Q: Which surface of the target, a stress-response A/B barrel domain-containing protein from Fusarium, does this antibody Fv cover?

The target sequence is: MANRIHRITMFKMPSKDDQAVLLEQYNKLSANQQKDGKPYILSMVVGAADEDARSQGYHFVSKTEFASMEDMKYYDDECKAHNDLKTAVKTLGVQGVLTIYFKPQAIGGVDNA

The starting Fv is: VH: EVQLVQSGAEVKKPGESLKISCKGSGYTFTRYLMHWVRQAPGQRLEWMGSINSSDGKPAYNQKFKDRFVFSLDTSVSTAYLQISSLKAEDTAVYYCARQTKTGMEYWGQGTTVTVSS VL: DIQMTQSPSSVSASVGDRVTITCSASQGVYGDLNWYQQKPGKAPKLLIYHAKYLQSGVPSRFSGSGSGTDFTLTISSLQPEDFATYYCQYDGLFYSTFGGGTKLEIK

Folding the sequences together gives this model.
Amino acid sequence: MANRIHRITMFKMPSKDDQAVLLEQYNKLSANQQKDGKPYILSMVVGAADEDARSQGYHFVSKTEFASMEDMKYYDDECKAHNDLKTAVKTLGVQGVLTIYFKPQAIGGVDNA
Amino acid sequence: EVQLVQSGAEVKKPGESLKISCKGSGYTFTRYLMHWVRQAPGQRLEWMGSINSSDGKPAYNQKFKDRFVFSLDTSVSTAYLQISSLKAEDTAVYYCARQTKTGMEYWGQGTTVTVSS
Amino acid sequence: DIQMTQSPSSVSASVGDRVTITCSASQGVYGDLNWYQQKPGKAPKLLIYHAKYLQSGVPSRFSGSGSGTDFTLTISSLQPEDFATYYCQYDGLFYSTFGGGTKLEIK
């Protein structure tokens, strides 16, 4: 947890049908992701955003965690399962994408105490 | 069979306007992006922008956001490129291309536009 | 804006030769790079998508490689029908740009 790269990708995607397709693609990503024959994405949480005016038009979010910058670069550049997801996204009604990543600088919550 | 058929060649004078059509068939027109790509004689391909055929929302390359307008008529499965205030440097072949999950897989035959006095 | 630089601008080769064409991006493109073939008077044809995947119907002598900013198109054994101009493309969701092209000529 503490040494991981955390990554958030959010999509502006108003079509509920397209959001359902994207969710299915993330399920395929979870099942098929591998580096040197082994799963390497340490955590993946994906969902449609609930309605809220503060969401600024974002409808869908994924949060992934990697062991290193090398693994995240592999996810971006080499991972076939992620490339298959990128391929599917190009046919969906995407109006915006935000991606940020970080190492935790503070960790909290009752489960981490 | 997916086809994109563009309107015919145009010869114009500077200051005139034109509208190129791109009619799609063999696929669901309203689901995919349509791209416009320009190629001046002997020059590279230039991405001009795209239009989302589901909602009509265009995205323009900054170079082409002035004088160039993308539009649709979904009732006849057709995308349009309108060019106003034509200049000699607008002389080019203009392509429409349909985005698929792999890229710009299907292309129109191109519309040759010549702008001269 | 992302700039795509292809090299060489032209190459002369013989049938049966192995040919390598390169494409450099001004910043990382995360594998969102395609290759197209264009013959004179024709629309471009998609060859390679996501840097290394072969488009349906494209002969296996074509291959793509690279990551980050540096990408390569290879033709393993050149055929007469391969004489054309080749373009790389950054294929972003909201912005796209093509390289300057590489003209492949018969020697």

A: It covers a helical stretch from about Asp76 to Thr91, then a loop and strand reaching Val97. Heavy and light chain residues are prefixed H: and L:, target residues have no prefix, and numbering is sequential along each chain. All structures and outcomes here are computed, not measured.

Q: The first step is H:R31Y, where the arginine only grazes Thr91. What happens?

A: Predicted affinity is essentially unchanged, so the starting design remains the current lead. Tyrosine also just grazes Thr91, suggesting a peripheral position.

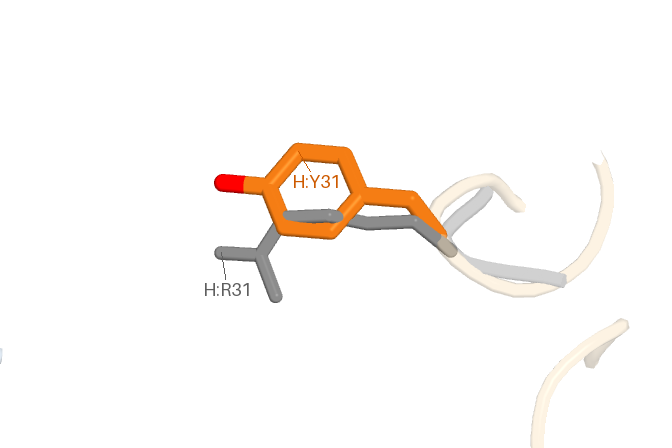
H:R31Y has no target residue near enough to draw; close-ups show old side chains gray, new ones orange and target residues blue. Throughout, dashed lines are the polar contacts of just the one model drawn; the text counts only contacts that most of the models share.

Q: What about H:Q99Y, L:V29K and L:Y53N together? H:Gln99 brushes Lys90, L:Val29 has no steady contact, and L:Tyr53 packs against Lys80 and Asn83, hydrogen bonding to the latter.

A: This is a far poorer predicted binder, and the set is dropped. No reliable pose emerges. Losing the tyrosine's packing may matter, but no single substitution can be blamed.

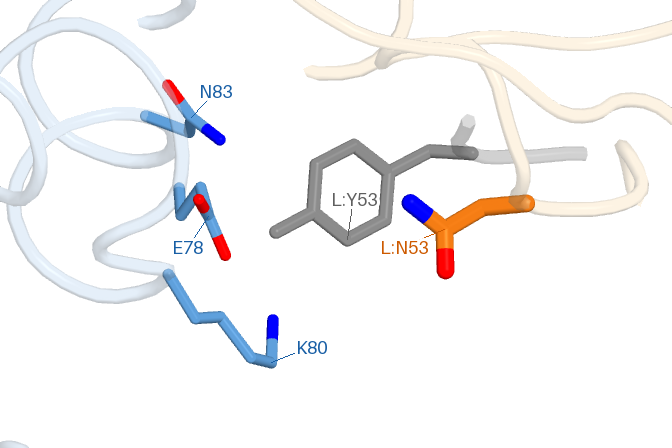
L:Y53N is shown with Glu78, Lys80 and Asn83.

Q: L:Gly31 lightly touches Asp76 and Asp77. How does L:G31I fare?

A: Predicted affinity falls sharply, so glycine stays. The complex cannot be modelled confidently; a branched hydrophobic side chain may fit badly in this close, polar spot.

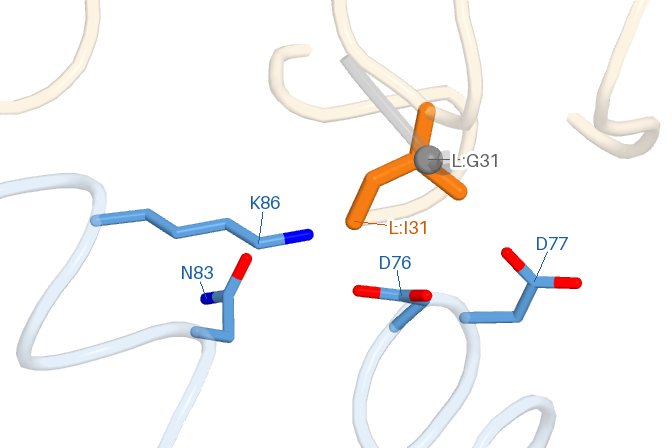
L:G31I is shown with Asp76, Asp77, Asn83 and Lys86.

Q: Next come H:D55S, L:Y30L and L:L93F. H:Asp55 hydrogen bonds to Gln95, L:Tyr30 rests on Asp76 with a backbone hydrogen bond to Lys86, and L:Leu93 packs against Val89 and Lys90.

A: The combination is expected to reduce affinity greatly and is discarded. Three contacting residues change at once, and without a dependable pose their effects cannot be separated.

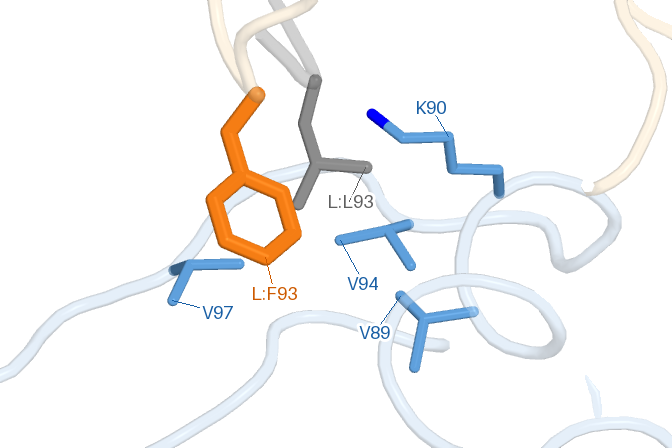
L:L93F, laid onto the earlier pose, is shown with Val89, Lys90, Val94 and Val97.

Q: And L:Y30W alone, replacing that tyrosine on Asp76 and Lys86?

A: Predicted affinity holds level, and tyrosine stays. Tryptophan makes the same contacts, so the larger ring apparently adds nothing.

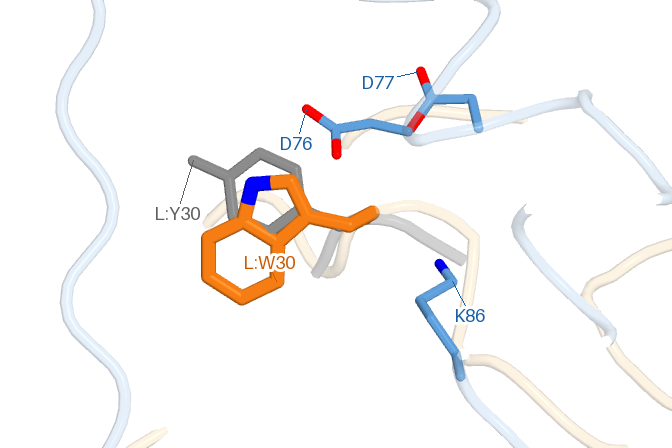
L:Y30W is shown with Asp76, Asp77 and Lys86.

Q: H:Ser54 makes no steady target contact. What does H:S54R do?

A: It is expected to enhance affinity, and the variant becomes the current lead. Arginine forms a salt bridge with Asp18 and a hydrogen bond to the Thr91 backbone, probably because its long, charged side chain spans a gap serine cannot. L:Tyr53 gains a hydrogen bond to the Glu78 backbone, while the H:Asp55 bond to Gln95 and L:His50 packing on Lys86 disappear.

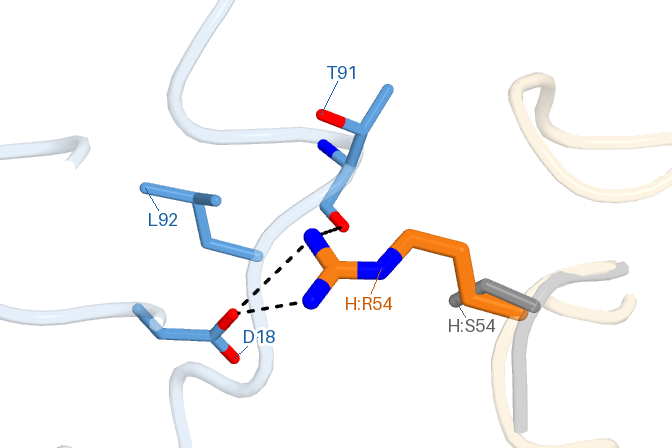
H:S54R, with the old binder laid onto the new pose, is shown with Asp18, Thr91 and Leu92.

Q: How about L:Y30K, again replacing the tyrosine that contacts Asp76 and Lys86?

A: Predicted affinity falls, so it is not kept. Lysine retains both contacts, though L:Ser67 leaves Asp77. A positive charge may be unwelcome beside Lys86 despite the nearby aspartates, but the contacts do not settle this.

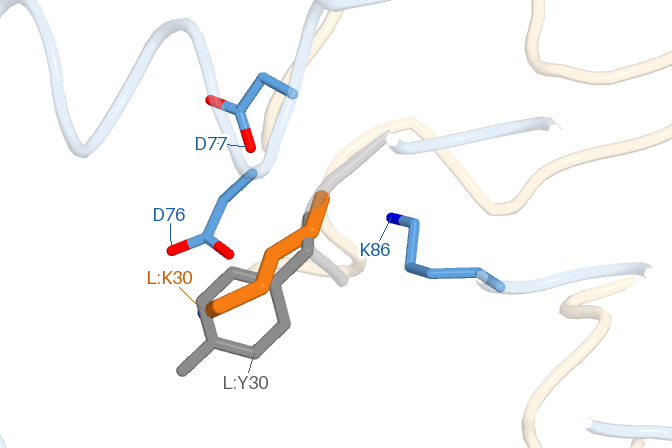
L:Y30K is shown with Asp76, Asp77 and Lys86.

Q: What follows from H:S53A, at a serine with no steady contact?

A: Predicted affinity barely moves, and the current lead stands. Alanine does not engage the target either. L:Ser67 again leaves Asp77, so that loss alone seems to cost little.

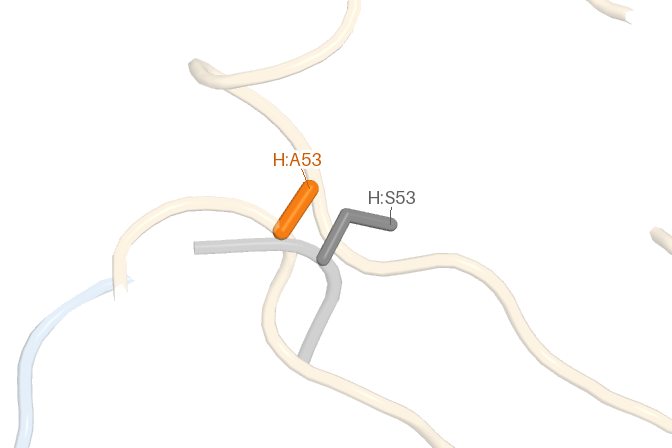
H:S53A has no target residue near enough to draw.

Q: And L:G31D, at the glycine skimming Asp76 and Asp77?

A: This makes a much poorer predicted binder and is set aside. No trustworthy pose is found. Repulsion from the two aspartates is plausible, perhaps with crowding.

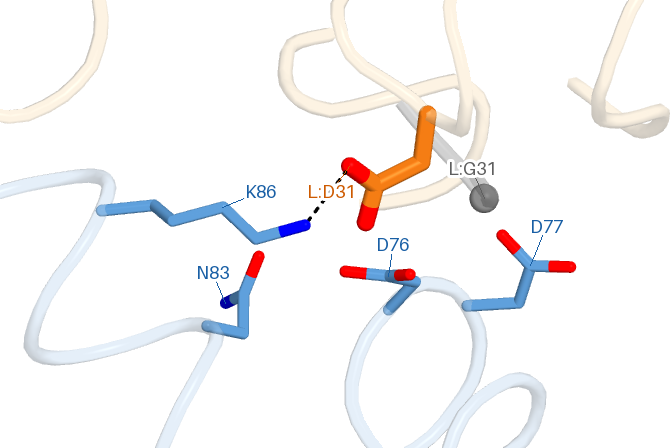
L:G31D is shown with Asp76, Asp77, Asn83 and Lys86.

Q: What does L:L93F do by itself, where leucine lies against Val89 and Lys90?

A: It is expected to reduce affinity, so leucine stays. Phenylalanine keeps those contacts and adds Lys86 and Val97, yet touching more residues need not mean fitting better. The ring may be too bulky here.

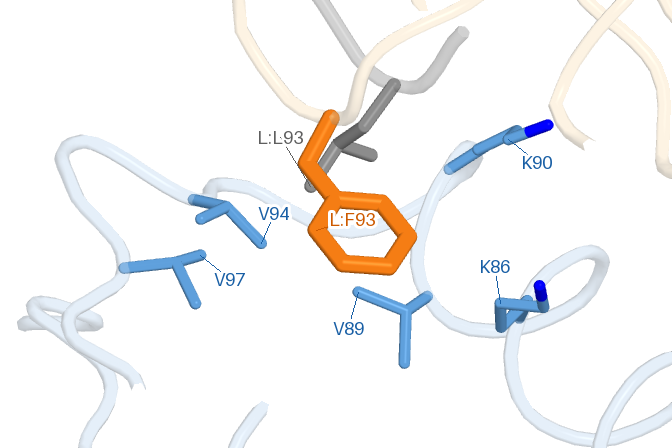
L:L93F is shown with Lys86, Val89, Lys90, Val94 and Val97.

Q: The next step combines L:Y30M, L:G31N and L:H50S. The tyrosine contacts Asp76 and Lys86, the glycine skims Asp76 and Asp77, and the histidine packs against Asn83.

A: Predicted affinity rises, and all three enter the current lead. L:Met30 still packs on Asp76 but loses the backbone bond to Lys86. L:Asn31 hydrogen bonds to Asn83 and Lys86, and L:Ser50 to Asn83. L:Asp32 switches its salt bridge from Lys86 to Lys90, H:Lys101 gains packing on Ala88 and Thr91, and L:Tyr53 loses its Glu78 bond. Small, neutral polar groups may let the helix settle closer, though this step cannot divide the credit.

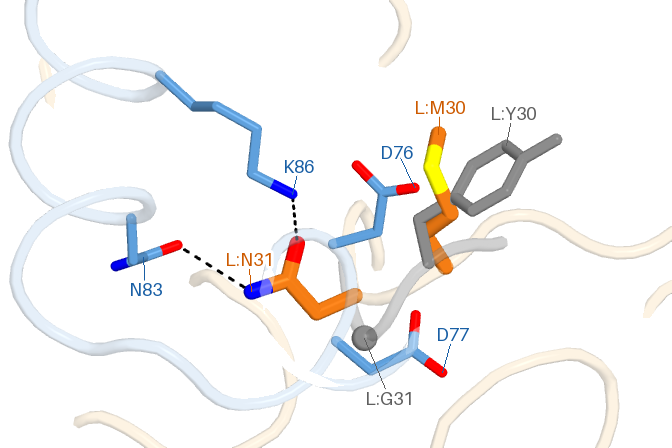
L:Y30M and L:G31N are shown with Asp76, Asp77, Asn83 and Lys86.

Q: L:Phe94 lies across Val94, Gln95, Gly96 and Val97 of the target. What comes of L:F94G?

A: The variant is a poorer predicted binder, so phenylalanine stays. Glycine barely reaches Val94, and L:Tyr53 comes off Lys80 and Asn83. H:Leu33 gains packing on Thr91 and Leu92, and H:Asn52 a hydrogen bond to Asp18, but these apparently cannot replace the ring's hydrophobic cover.

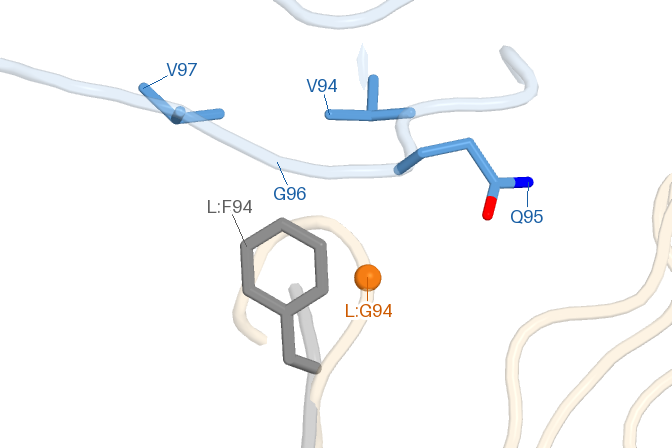
L:F94G is shown with Val94, Gln95, Gly96 and Val97.

Q: What about the reversion L:S50H, where serine hydrogen bonds to Asn83?

A: Predicted affinity drops steeply, and serine is retained. Histidine packs against Asn83 and Thr87 without that bond. Despite some new contacts elsewhere, L:Asp32 loses its Lys90 salt bridge and H:Lys101 its packing on Ala88 and Thr91. This isolates serine as important in this background, probably because the larger ring displaces the helix.

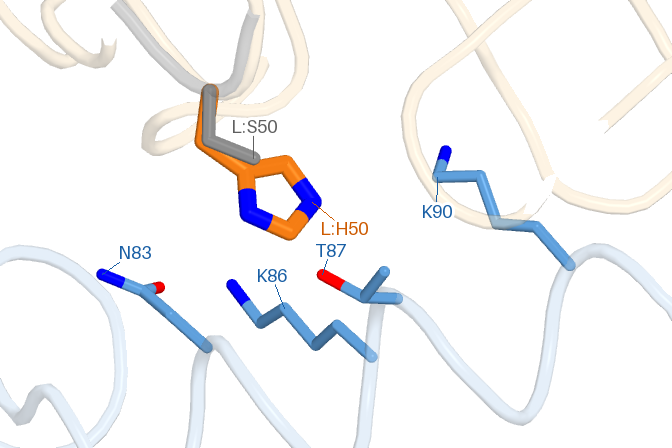
L:S50H is shown with Asn83, Lys86, Thr87 and Lys90.

Q: Now take H:R31Y, L:M30K and L:N31G. The arginine grazes Thr91, the methionine rests on Asp76, and the asparagine bonds to Asn83 and Lys86.

A: Together they are expected to reduce affinity, and none is kept. H:Tyr31 grazes Thr91, L:Lys30 packs on Asp76 with a backbone bond to Lys86, and L:Gly31 has no steady contact. L:Tyr49 also leaves Thr87. The missing asparagine bonds may contribute, but so may the lysine, which was unfavorable alone.

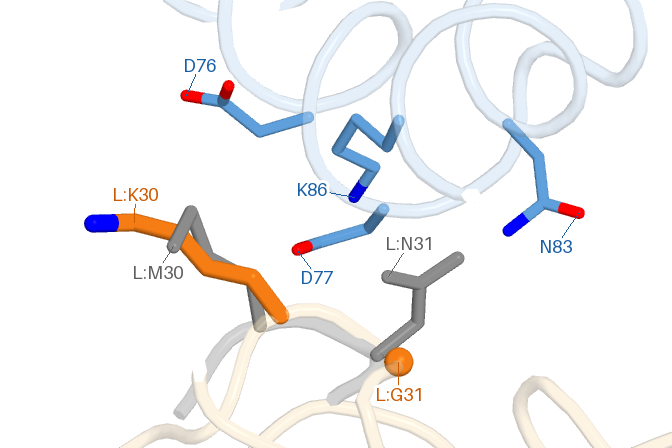
L:M30K and L:N31G are shown with Asp76, Asp77, Asn83 and Lys86.

Q: And H:R31Y and L:M30K with L:S50H, replacing the residues that meet Thr91, Asp76 and Asn83, respectively?

A: Predicted affinity falls a long way, leaving the current lead in place. The tyrosine still grazes Thr91 and the lysine packs on Asp76, while histidine touches Asn83 without hydrogen bonding. The L:Asp32 bridge to Lys90 goes, as does L:Tyr53 packing on Lys80 and Asn83. This resembles L:S50H alone, making histidine a likely contributor.

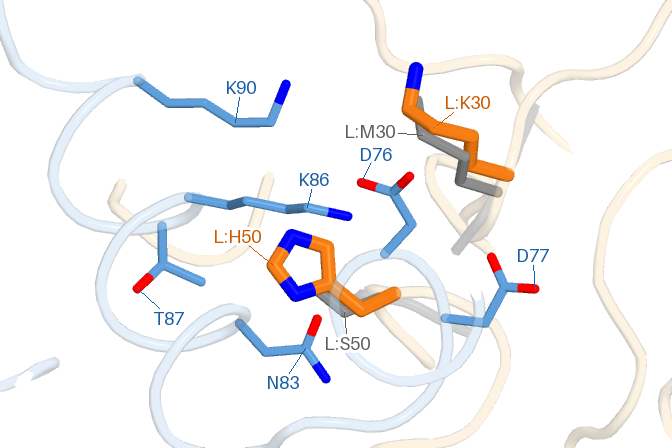
L:S50H and L:M30K are shown with Asp76, Asp77, Asn83, Lys86, Thr87 and Lys90.

Q: Which design comes out best overall?

A: The one carrying H:S54R, L:Y30M, L:G31N and L:H50S. It is a far better predicted binder than the start, with a confidently modelled interface.

Its sequence is: VH: EVQLVQSGAEVKKPGESLKISCKGSGYTFTRYLMHWVRQAPGQRLEWMGSINSRDGKPAYNQKFKDRFVFSLDTSVSTAYLQISSLKAEDTAVYYCARQTKTGMEYWGQGTTVTVSS VL: DIQMTQSPSSVSASVGDRVTITCSASQGVMNDLNWYQQKPGKAPKLLIYSAKYLQSGVPSRFSGSGSGTDFTLTISSLQPEDFATYYCQYDGLFYSTFGGGTKLEIK

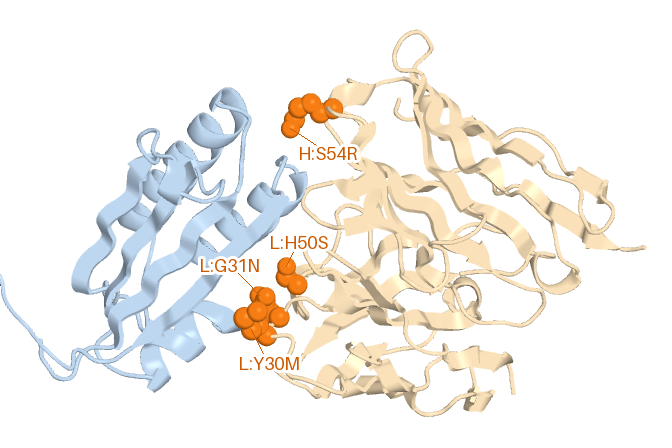
The final complex shows the target in pale blue, the binder in pale orange and side chains that differ from the start as orange spheres.

Q: What does this target want from a binder?

A: The predictions favor small, neutral hydrogen bonders at the helix: L:Ser50 facing Asn83, and L:Asn31, seen only alongside it in an improving step, facing Asn83 and Lys86. They favor a long positive side chain at H:54 for Asp18, and hydrophobic cover from L:Leu93 on Val89 and L:Phe94 on Val94 through Val97. Position L:30 accepts a sizeable uncharged residue against Asp76.

The modelled interface also uses L:Asp32 and L:Asp91 to pair with Lys90, L:Lys52 to pair with Glu78, and packing from L:Tyr53 and H:Lys101, though none is varied alone. The predictions argue against isoleucine or aspartate at L:31, lysine at L:30, histidine at L:50, phenylalanine at L:93 and removing the ring at L:94.